# Designing a minibinder for a DUF5615 domain

The target is a DUF5615 domain-containing protein from Terriglobia.

Target sequence: MKLLFDESLSPRLVLLLRDLFPGSESALRNGLVRAGDRRILDYAAAHDFILVSTDSDFESLARQIPGAKVVILRSCDYPTDVAAEVLRRNAIRIAELRSSQEHLIILDQ

Starting binder: HHHHHSEEGAALIERMLAEVRSILARLRYLRRRSSGGSERREYRMQRLEDRAEVFFHNVDHYPSPSEAARDPDSVRKLVRMFRRIRAIAAAAFQ

A model of the two together, with the target as the first chain:
Amino acid sequence: MKLLFDESLSPRLVLLLRDLFPGSESALRNGLVRAGDRRILDYAAAHDFILVSTDSDFESLARQIPGAKVVILRSCDYPTDVAAEVLRRNAIRIAELRSSQEHLIILDQ
Amino acid sequence: HHHHHSEEGAALIERMLAEVRSILARLRYLRRRSSGGSERREYRMQRLEDRAEVFFHNVDHYPSPSEAARDPDSVRKLVRMFRRIRAIAAAAFQ
Repeated sequence: MKLLFDESLSPRLVLLLRDLFPGSESALRNGLVRAGDRRILDYAAAHDFILVSTDSDFESLARQIPGAKVVILRSCDYPTDVAAEVLRRNAIRIAELRSSQEHLIILDQ
Repeated sequence: HHHHHSEEGAALIERMLAEVRSILARLRYLRRRSSGGSERREYRMQRLEDRAEVFFHNVDHYPSPSEAARDPDSVRKLVRMFRRIRAIAAAAFQ
């Protein structure tokens, strides 16, 4: 299962989470020219990524895009190591999101 | 026409970069001199450093501030990140 970290999150998360989420990418590193939240979600859905963001604006947008899966980190200013730990602790919930009818989960510290 | 908008946005990004660099310099100075603040203050300092790193990555995604300024959505998001950095710095430096 692979994650796409948007521009709100450090690209370091790719390396920090390589063991649990191999094949994850950062929008800041994979050459994605950010043209808007819709296009990032379309890209994630088309390439079998789960989008990870601190931007709550994805809540409504995720429900509008077939196949879109989003994890929102609610307390958006986590130190990067804390964000990595939140994602580790919730790896099972994130995996369940992929196979569910839900488009989004929201994680807290 | 377009050049004028890009020049204003580029100047804004350059000002934000200069201020974020100044905030980090102050952070490093205070950390070297500090004999340990509270856990909450240390957490805020770590938040500040990591948010500044993300801000710099977002700017460095483009070849220059002028290129970043050509995308109005990019400027808006950089301003939002910058305002968060200032808020965290105000709390961390108390």

All structures and outcomes here are computed predictions, with no experiment to confirm them.

## The target's Glu7 and Asp77 loops

The first variant changes binder Arg47 to Leu, Asn58 to Arg and Ile88 to Lys. Arg47 forms a salt bridge with target Asp77, Ile88 packs against that same aspartate, and Asn58 hydrogen-bonds to the backbone of target Glu7. The result is a large predicted loss, with no reliable docking. Removing polar links to both loops may be the cause.

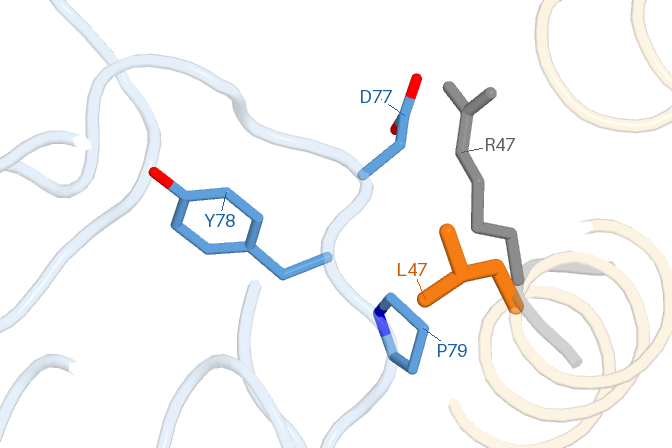
Arg47 to Leu, overlaid on the earlier pose near Asp77 and Pro79, with the old side chain gray, the new one orange and target residues blue. The close-ups each come from a single predicted structure, whose polar contacts are dashed; only those that persist from model to model count as bonds in the text.

Next come Gln46 to Glu, Val54 to Asp and Met81 to Leu. The original residues rest on target Pro79, Ser8 through Ser10, and Glu7, respectively. This variant scores far below the start and finds no convincing pose. Burying a charge at position 54, close to acidic Glu7, is a plausible problem.

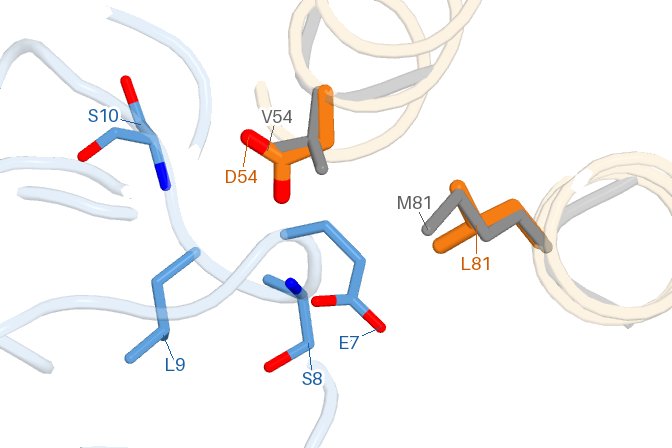
Val54 to Asp and Met81 to Leu, overlaid on the earlier pose near target Glu7 through Ser10.

Another variant combines Ser35 to Gly, Arg51 to Met and His61 to Val. Ser35 has no lasting contact, Arg51 hydrogen-bonds to the backbone of target Ser8, and His61 to those of target Leu28 and Leu32. The set is predicted to be harmless, though it is not kept. Met51 still packs on target Asp77 and Val61 meets target Val33 and Arg34, so packing may compensate for the missing hydrogen bonds.

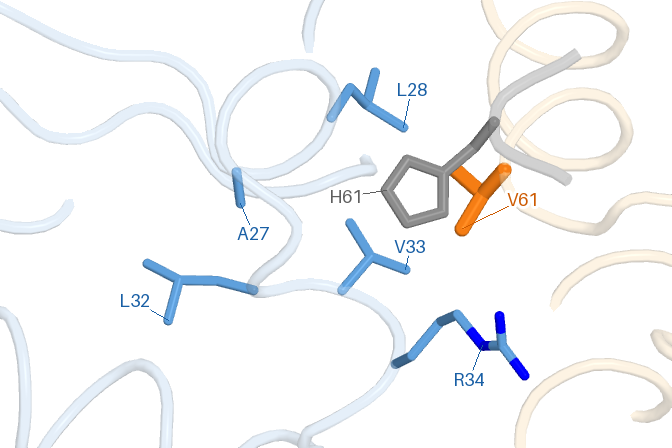
His61 to Val, with target Leu28, Val33 and Arg34.

Asn58 to Trp and Ile88 to Arg replace a residue lying against target Glu7 and Leu28 and one lying against target Asp77. Predicted binding is much worse. Arg88 gains a salt bridge to Asp77, but Trp58 loses the backbone hydrogen bond, and binder Lys77 and Met81 stop packing on Glu7. The large ring may crowd this loop.

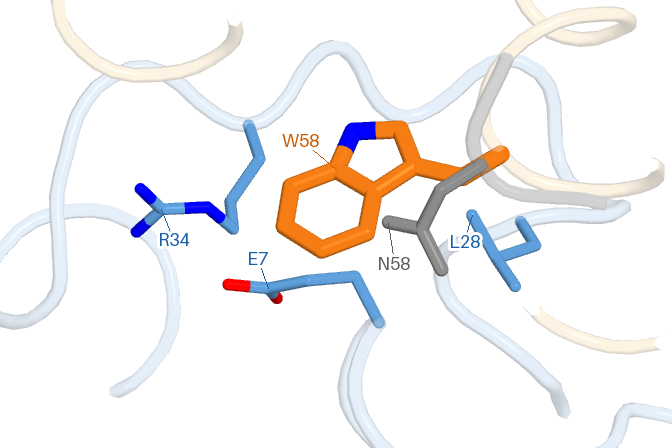
Asn58 to Trp, with target Glu7, Leu28 and Arg34.

## Around target Arg12 and Pro79

Arg51 to Met returns with Glu53 to Arg and Val54 to Ser. Arg51 touches target Ser8 and Asp77, Glu53 pairs with target Arg12, and Val54 covers target Leu9. The variant is predicted to be very harmful, and its placement is uncertain. Since Met51 was tolerated earlier, suspicion falls on putting arginine opposite arginine and losing the nonpolar side chain at 54.

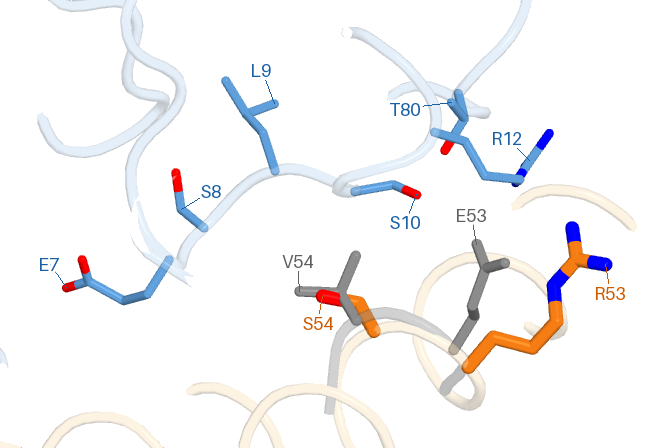
Glu53 to Arg and Val54 to Ser, overlaid on the earlier pose near target Leu9, Ser10 and Arg12.

The next mutations are Asp50 to Ser, His57 to Phe and Asp71 to Ser. Asp50 links target Arg12 to the backbone of target Thr80, His57 rests on target Pro11, and Asp71 grazes target Arg34. A large predicted loss follows, without a dependable complex. Serine is short and uncharged, so it probably cannot do both of Asp50's jobs, though the other mutations may contribute.

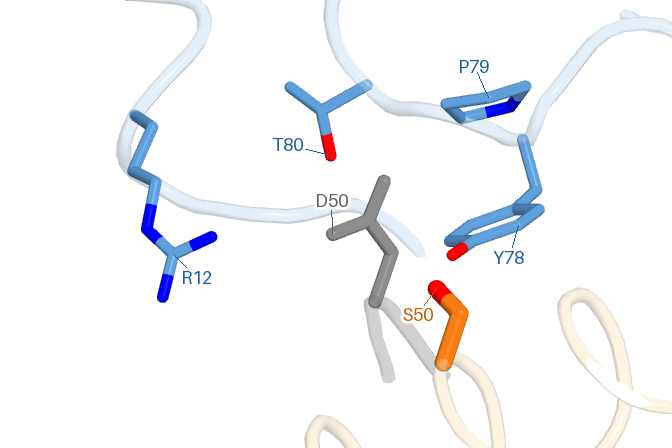
Asp50 to Ser, with target Arg12, Pro79 and Thr80.

Gln46, which packs on target Pro79, becomes Leu, while Asp73, which only brushes target Gly36, becomes Lys. The pair is predicted to weaken binding. Leu46 keeps the proline contact and Lys73 has no regular partner. Elsewhere, binder Tyr43 loses its hydrogen bond to target Gln109 and binder Val54 leaves target Leu9, suggesting a small shift in fit.

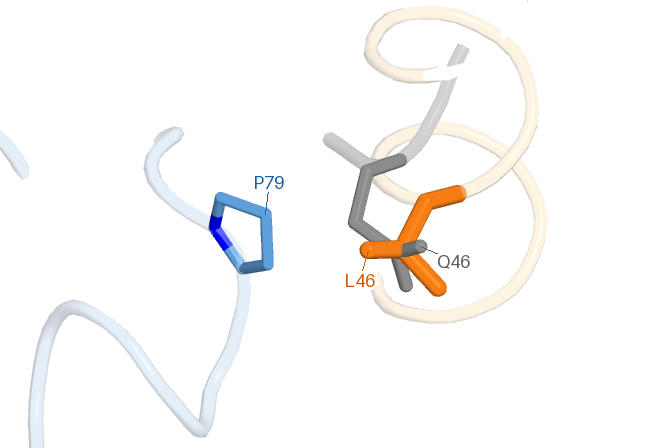
Gln46 to Leu, with target Pro79.

Arg47 to Gln and Arg51 to Glu alter the arginines that lie against target Asp77. The variant scores far below the best design so far and cannot be docked with confidence. Swapping a positive environment for a negative one likely repels the aspartate.

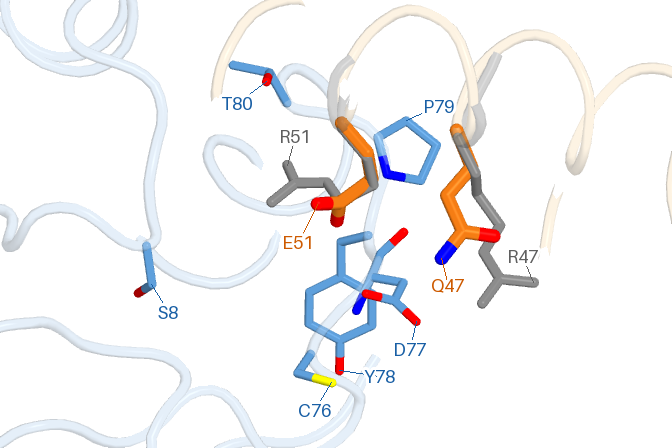
Arg47 to Gln and Arg51 to Glu, overlaid on the earlier pose near target Cys76 and Asp77.

Gln46 to Leu is tried again opposite target Pro79, now with Asp73 to Glu near target Gly36. The predicted loss is large. Leu46 hardly reaches the proline, Glu73 makes no stable contact, and binder Glu53 loses its salt bridge to target Arg12. The contacts don't explain why Glu73 fares worse than Lys73.

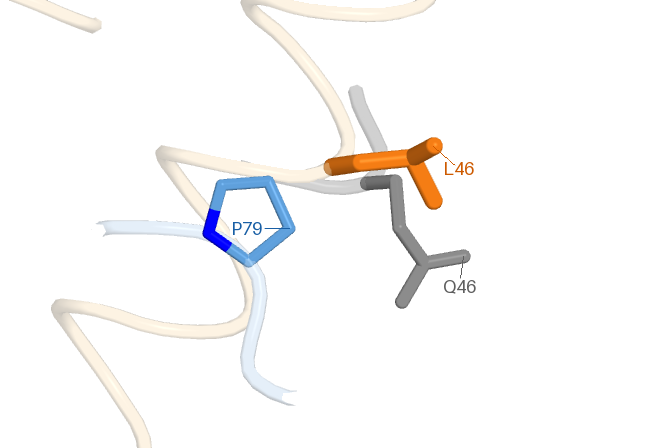
Gln46 to Leu, with target Pro79.

## The target's acidic residues and Leu9

Arg47 to Ile, Arg51 to Phe and Lys77 to His replace the binder's arginines beside target Asp77 and its salt-bridge partner for target Glu7 and Asp37. The design is predicted to bind much worse, and no clear pose emerges. These acidic residues are probably left without enough positive charge to offset their burial.

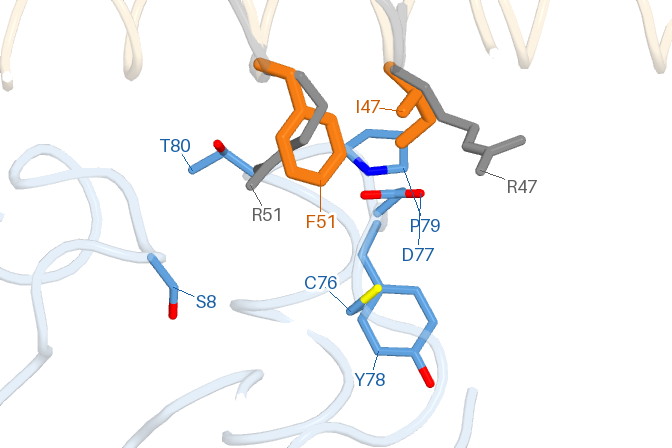
Arg51 to Phe and Arg47 to Ile, overlaid on the earlier pose near target Ser8, Asp77 and Pro79.

Val54 to Leu and Lys77 to Arg change the binder residue covering target Ser8 through Ser10 and the one paired with target Glu7 and Asp37. This is a predicted gain, and both mutations carry forward. Leu54 packs on target Leu9, while Arg77 lies against Glu7 without the earlier salt bridges. Leucine may fill the space better, but the pair's effects cannot be separated.

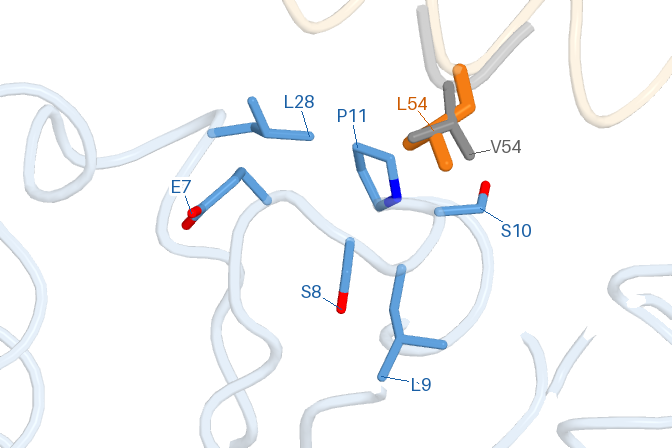
Val54 to Leu, with target Ser8, Leu9 and Ser10.

On that background come Arg47 to Gln, His61 to Ala and Met81 to Tyr. Arg47 now packs on target Asp77 and Pro79, His61 spans target Leu28 to Arg34, and Met81 has no consistent contact. The trio is predicted to strengthen binding and becomes the best design so far. Gln47 hydrogen-bonds to Asp77's backbone, Ala61 keeps the Leu28 contact, and Tyr81 skims target Glu7 and Ser8. Binder Leu54 and Asn58 gain packing, perhaps because the helix settles closer. Gln47's presence here also points to Glu51 as the earlier problem.

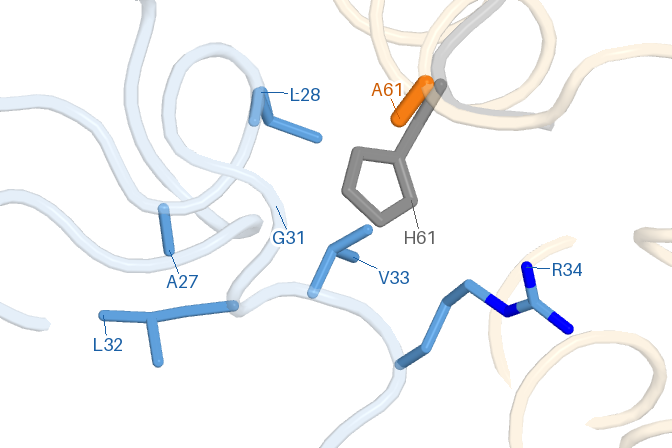
His61 to Ala, with target Leu28, Val33 and Arg34.

## The edges at target Asp77 and Arg34

Glu49 to Arg changes a residue with no regular target contact, and Ile88 to Leu changes one that packs on target Asp77. Together they are predicted to be very harmful. Neither new residue holds a contact, and binder Gln47 and Arg51 lose their backbone hydrogen bonds to target Asp77 and Cys76. Isoleucine's branched shape may support this loop, although Arg49 could also matter.

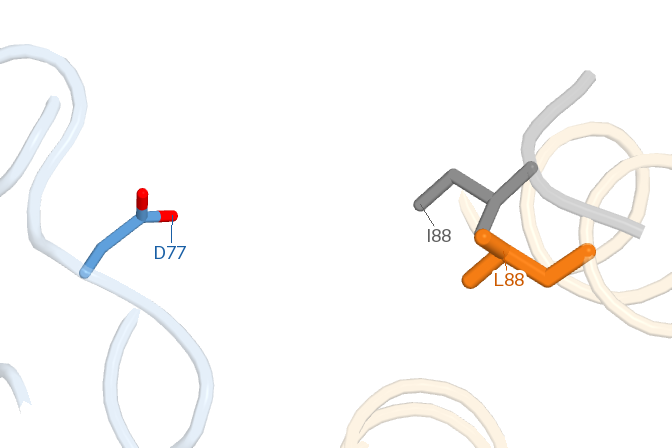
Ile88 to Leu, with target Asp77.

Ala61 to Glu and Tyr62 to Asp put acids where the binder touches target Leu28 and Arg34. The variant scores far below the best design so far, with no trustworthy pose. Despite the nearby arginine, this patch seems to prefer packing to added negative charge.

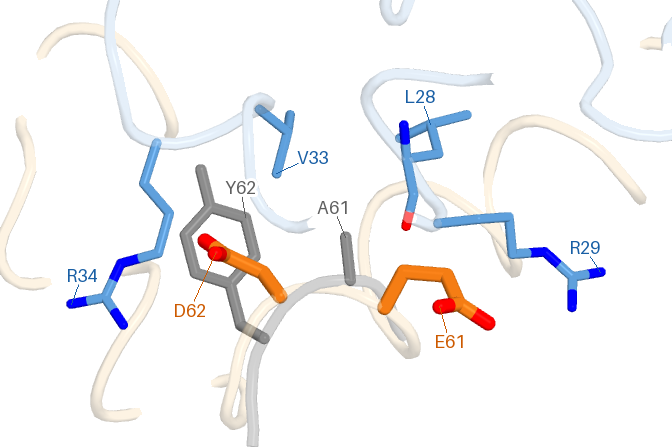
Ala61 to Glu and Tyr62 to Asp, overlaid on the earlier pose near target Leu28 and Arg34.

Next are Asp50 to Gly, Leu54 to Ile and Arg84 to Ala. Asp50 holds target Pro79 and Thr80, Leu54 covers target Ser8 and Leu9, and Arg84 forms a salt bridge with target Asp77. The outcome is a predicted loss. Ile54 keeps its packing and binder Glu53 pairs with target Arg12, but Gly50 only grazes Thr80 and Ala84 loses Asp77. Those missing polar links are the likelier cause.

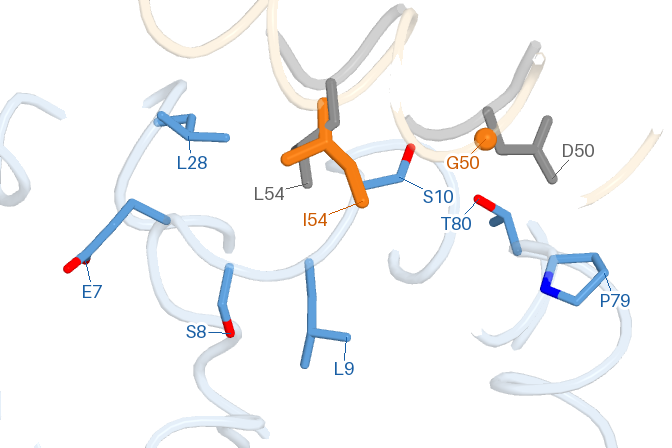
Leu54 to Ile and Asp50 to Gly, with target Leu9, Pro79 and Thr80.

Ala87 to Glu and Ala90 to Glu affect positions in the binder's fourth helix that make no sustained target contact. Predicted binding is essentially unchanged, and neither is kept. The glutamates also stay clear of the target, which probably explains why their charge is tolerated.

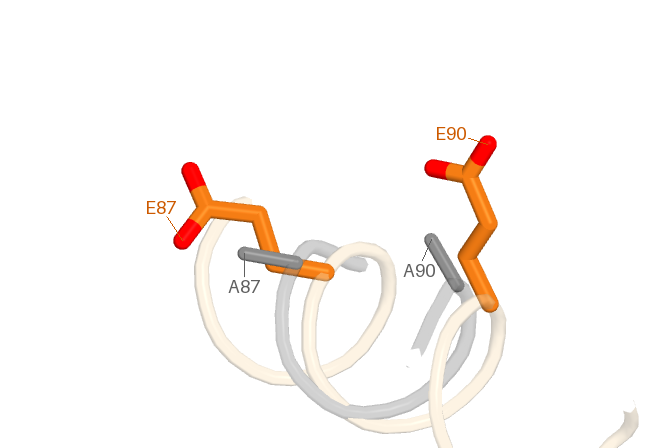
Ala87 to Glu and Ala90 to Glu, with no target residue close enough to draw.

## The middle of the binder's second helix

Gln47 to Arg and Arg51 to Lys change residues that hydrogen-bond to the backbones of target Asp77 and Cys76, with Arg51 also pairing with Asp77's charge. The variant scores level with the best design so far and is set aside. Both hydrogen bonds survive and both new residues form salt bridges with Asp77, suggesting that these side chains can do much the same job.

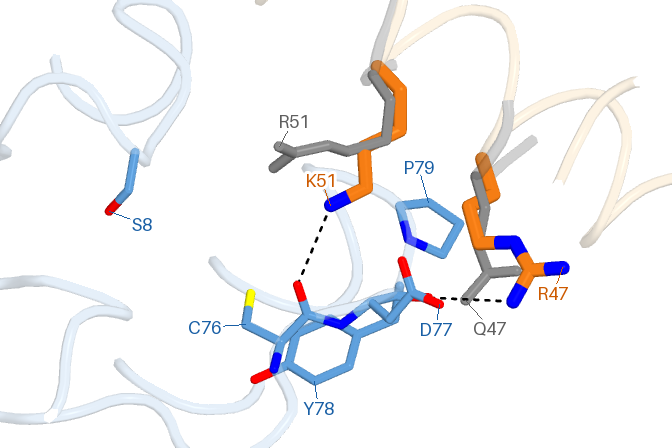
Gln47 to Arg and Arg51 to Lys, with target Cys76, Asp77 and Pro79.

Asp50 to Asn, Arg51 to His and Asp71 to Glu replace the partners of target Thr80 and of target Cys76 and Asp77, plus a loop residue with no steady partner. Predicted binding is much worse, and the docking is unresolved. Asparagine drops the negative charge, while histidine is shorter than arginine and mostly neutral, so either could loosen the grip.

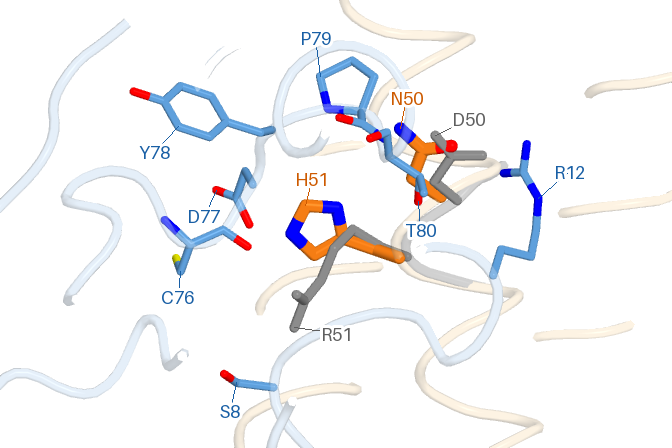
Asp50 to Asn and Arg51 to His, overlaid on the earlier pose near target Cys76, Asp77 and Thr80.

Asp50 to His and Leu54 to Ser change the residues against target Pro79 and Thr80 and target Ser8 and Leu9. This brings a large predicted loss and no credible pose. Histidine may fit poorly against the Thr80 backbone, and serine likely leaves Leu9 uncovered.

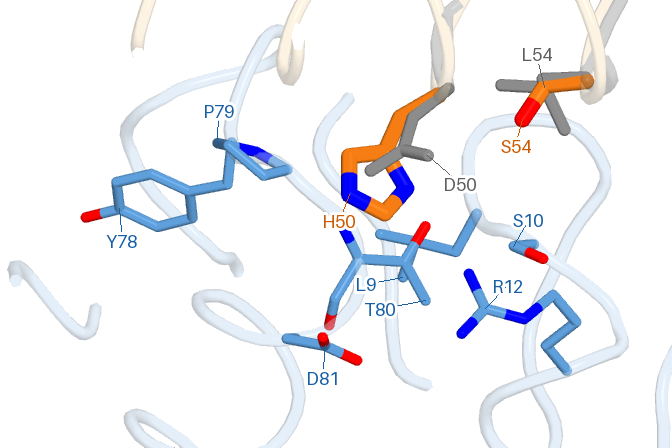
Leu54 to Ser and Asp50 to His, overlaid on the earlier pose near target Leu9, Arg12 and Thr80.

## What this target wants

The best design overall carries Arg47 to Gln, Val54 to Leu, His61 to Ala, Lys77 to Arg and Met81 to Tyr. It is predicted to bind better than the start, with a confidently modelled interface.

Final binder: HHHHHSEEGAALIERMLAEVRSILARLRYLRRRSSGGSERREYRMQQLEDRAELFFHNVDAYPSPSEAARDPDSVRRLVRYFRRIRAIAAAAFQ

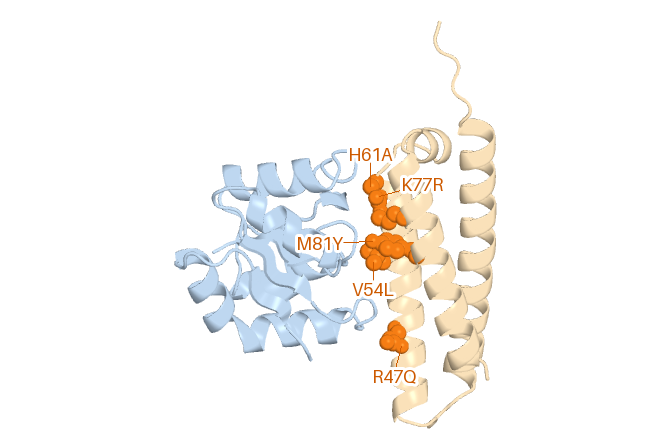
The final complex, with the target pale blue, the binder pale orange and mutated side chains as orange spheres.

The predictions favor a binder whose second helix lies across the target's Glu7 and Asp77 loops. Position 54 suits a nonpolar side chain against target Leu9, with leucine in the best design. Asp50 and Asn58 supply hydrogen bonds to the backbones of target Thr80 and Glu7, and every variant replacing either scores lower, though always alongside other mutations.

Around target Asp77, the predictions favor Gln or Arg at binder position 47, Arg or Lys at 51 (Met is tolerated in one variant), Arg84 and Ile88. Binder Arg77 complements target Glu7. Toward the edges, binder Tyr43 and Gln46 cover target Pro79, His57 covers Pro11, a small Ala61 meets Leu28, and Tyr62 rests on Arg34.

The changes to avoid, judging from these combined mutations, are acids at binder positions 51, 54, 61 and 62, serine at 54, bulky residues at 58, arginine opposite target Arg12, and stripping positive charge from around the target's acidic loops.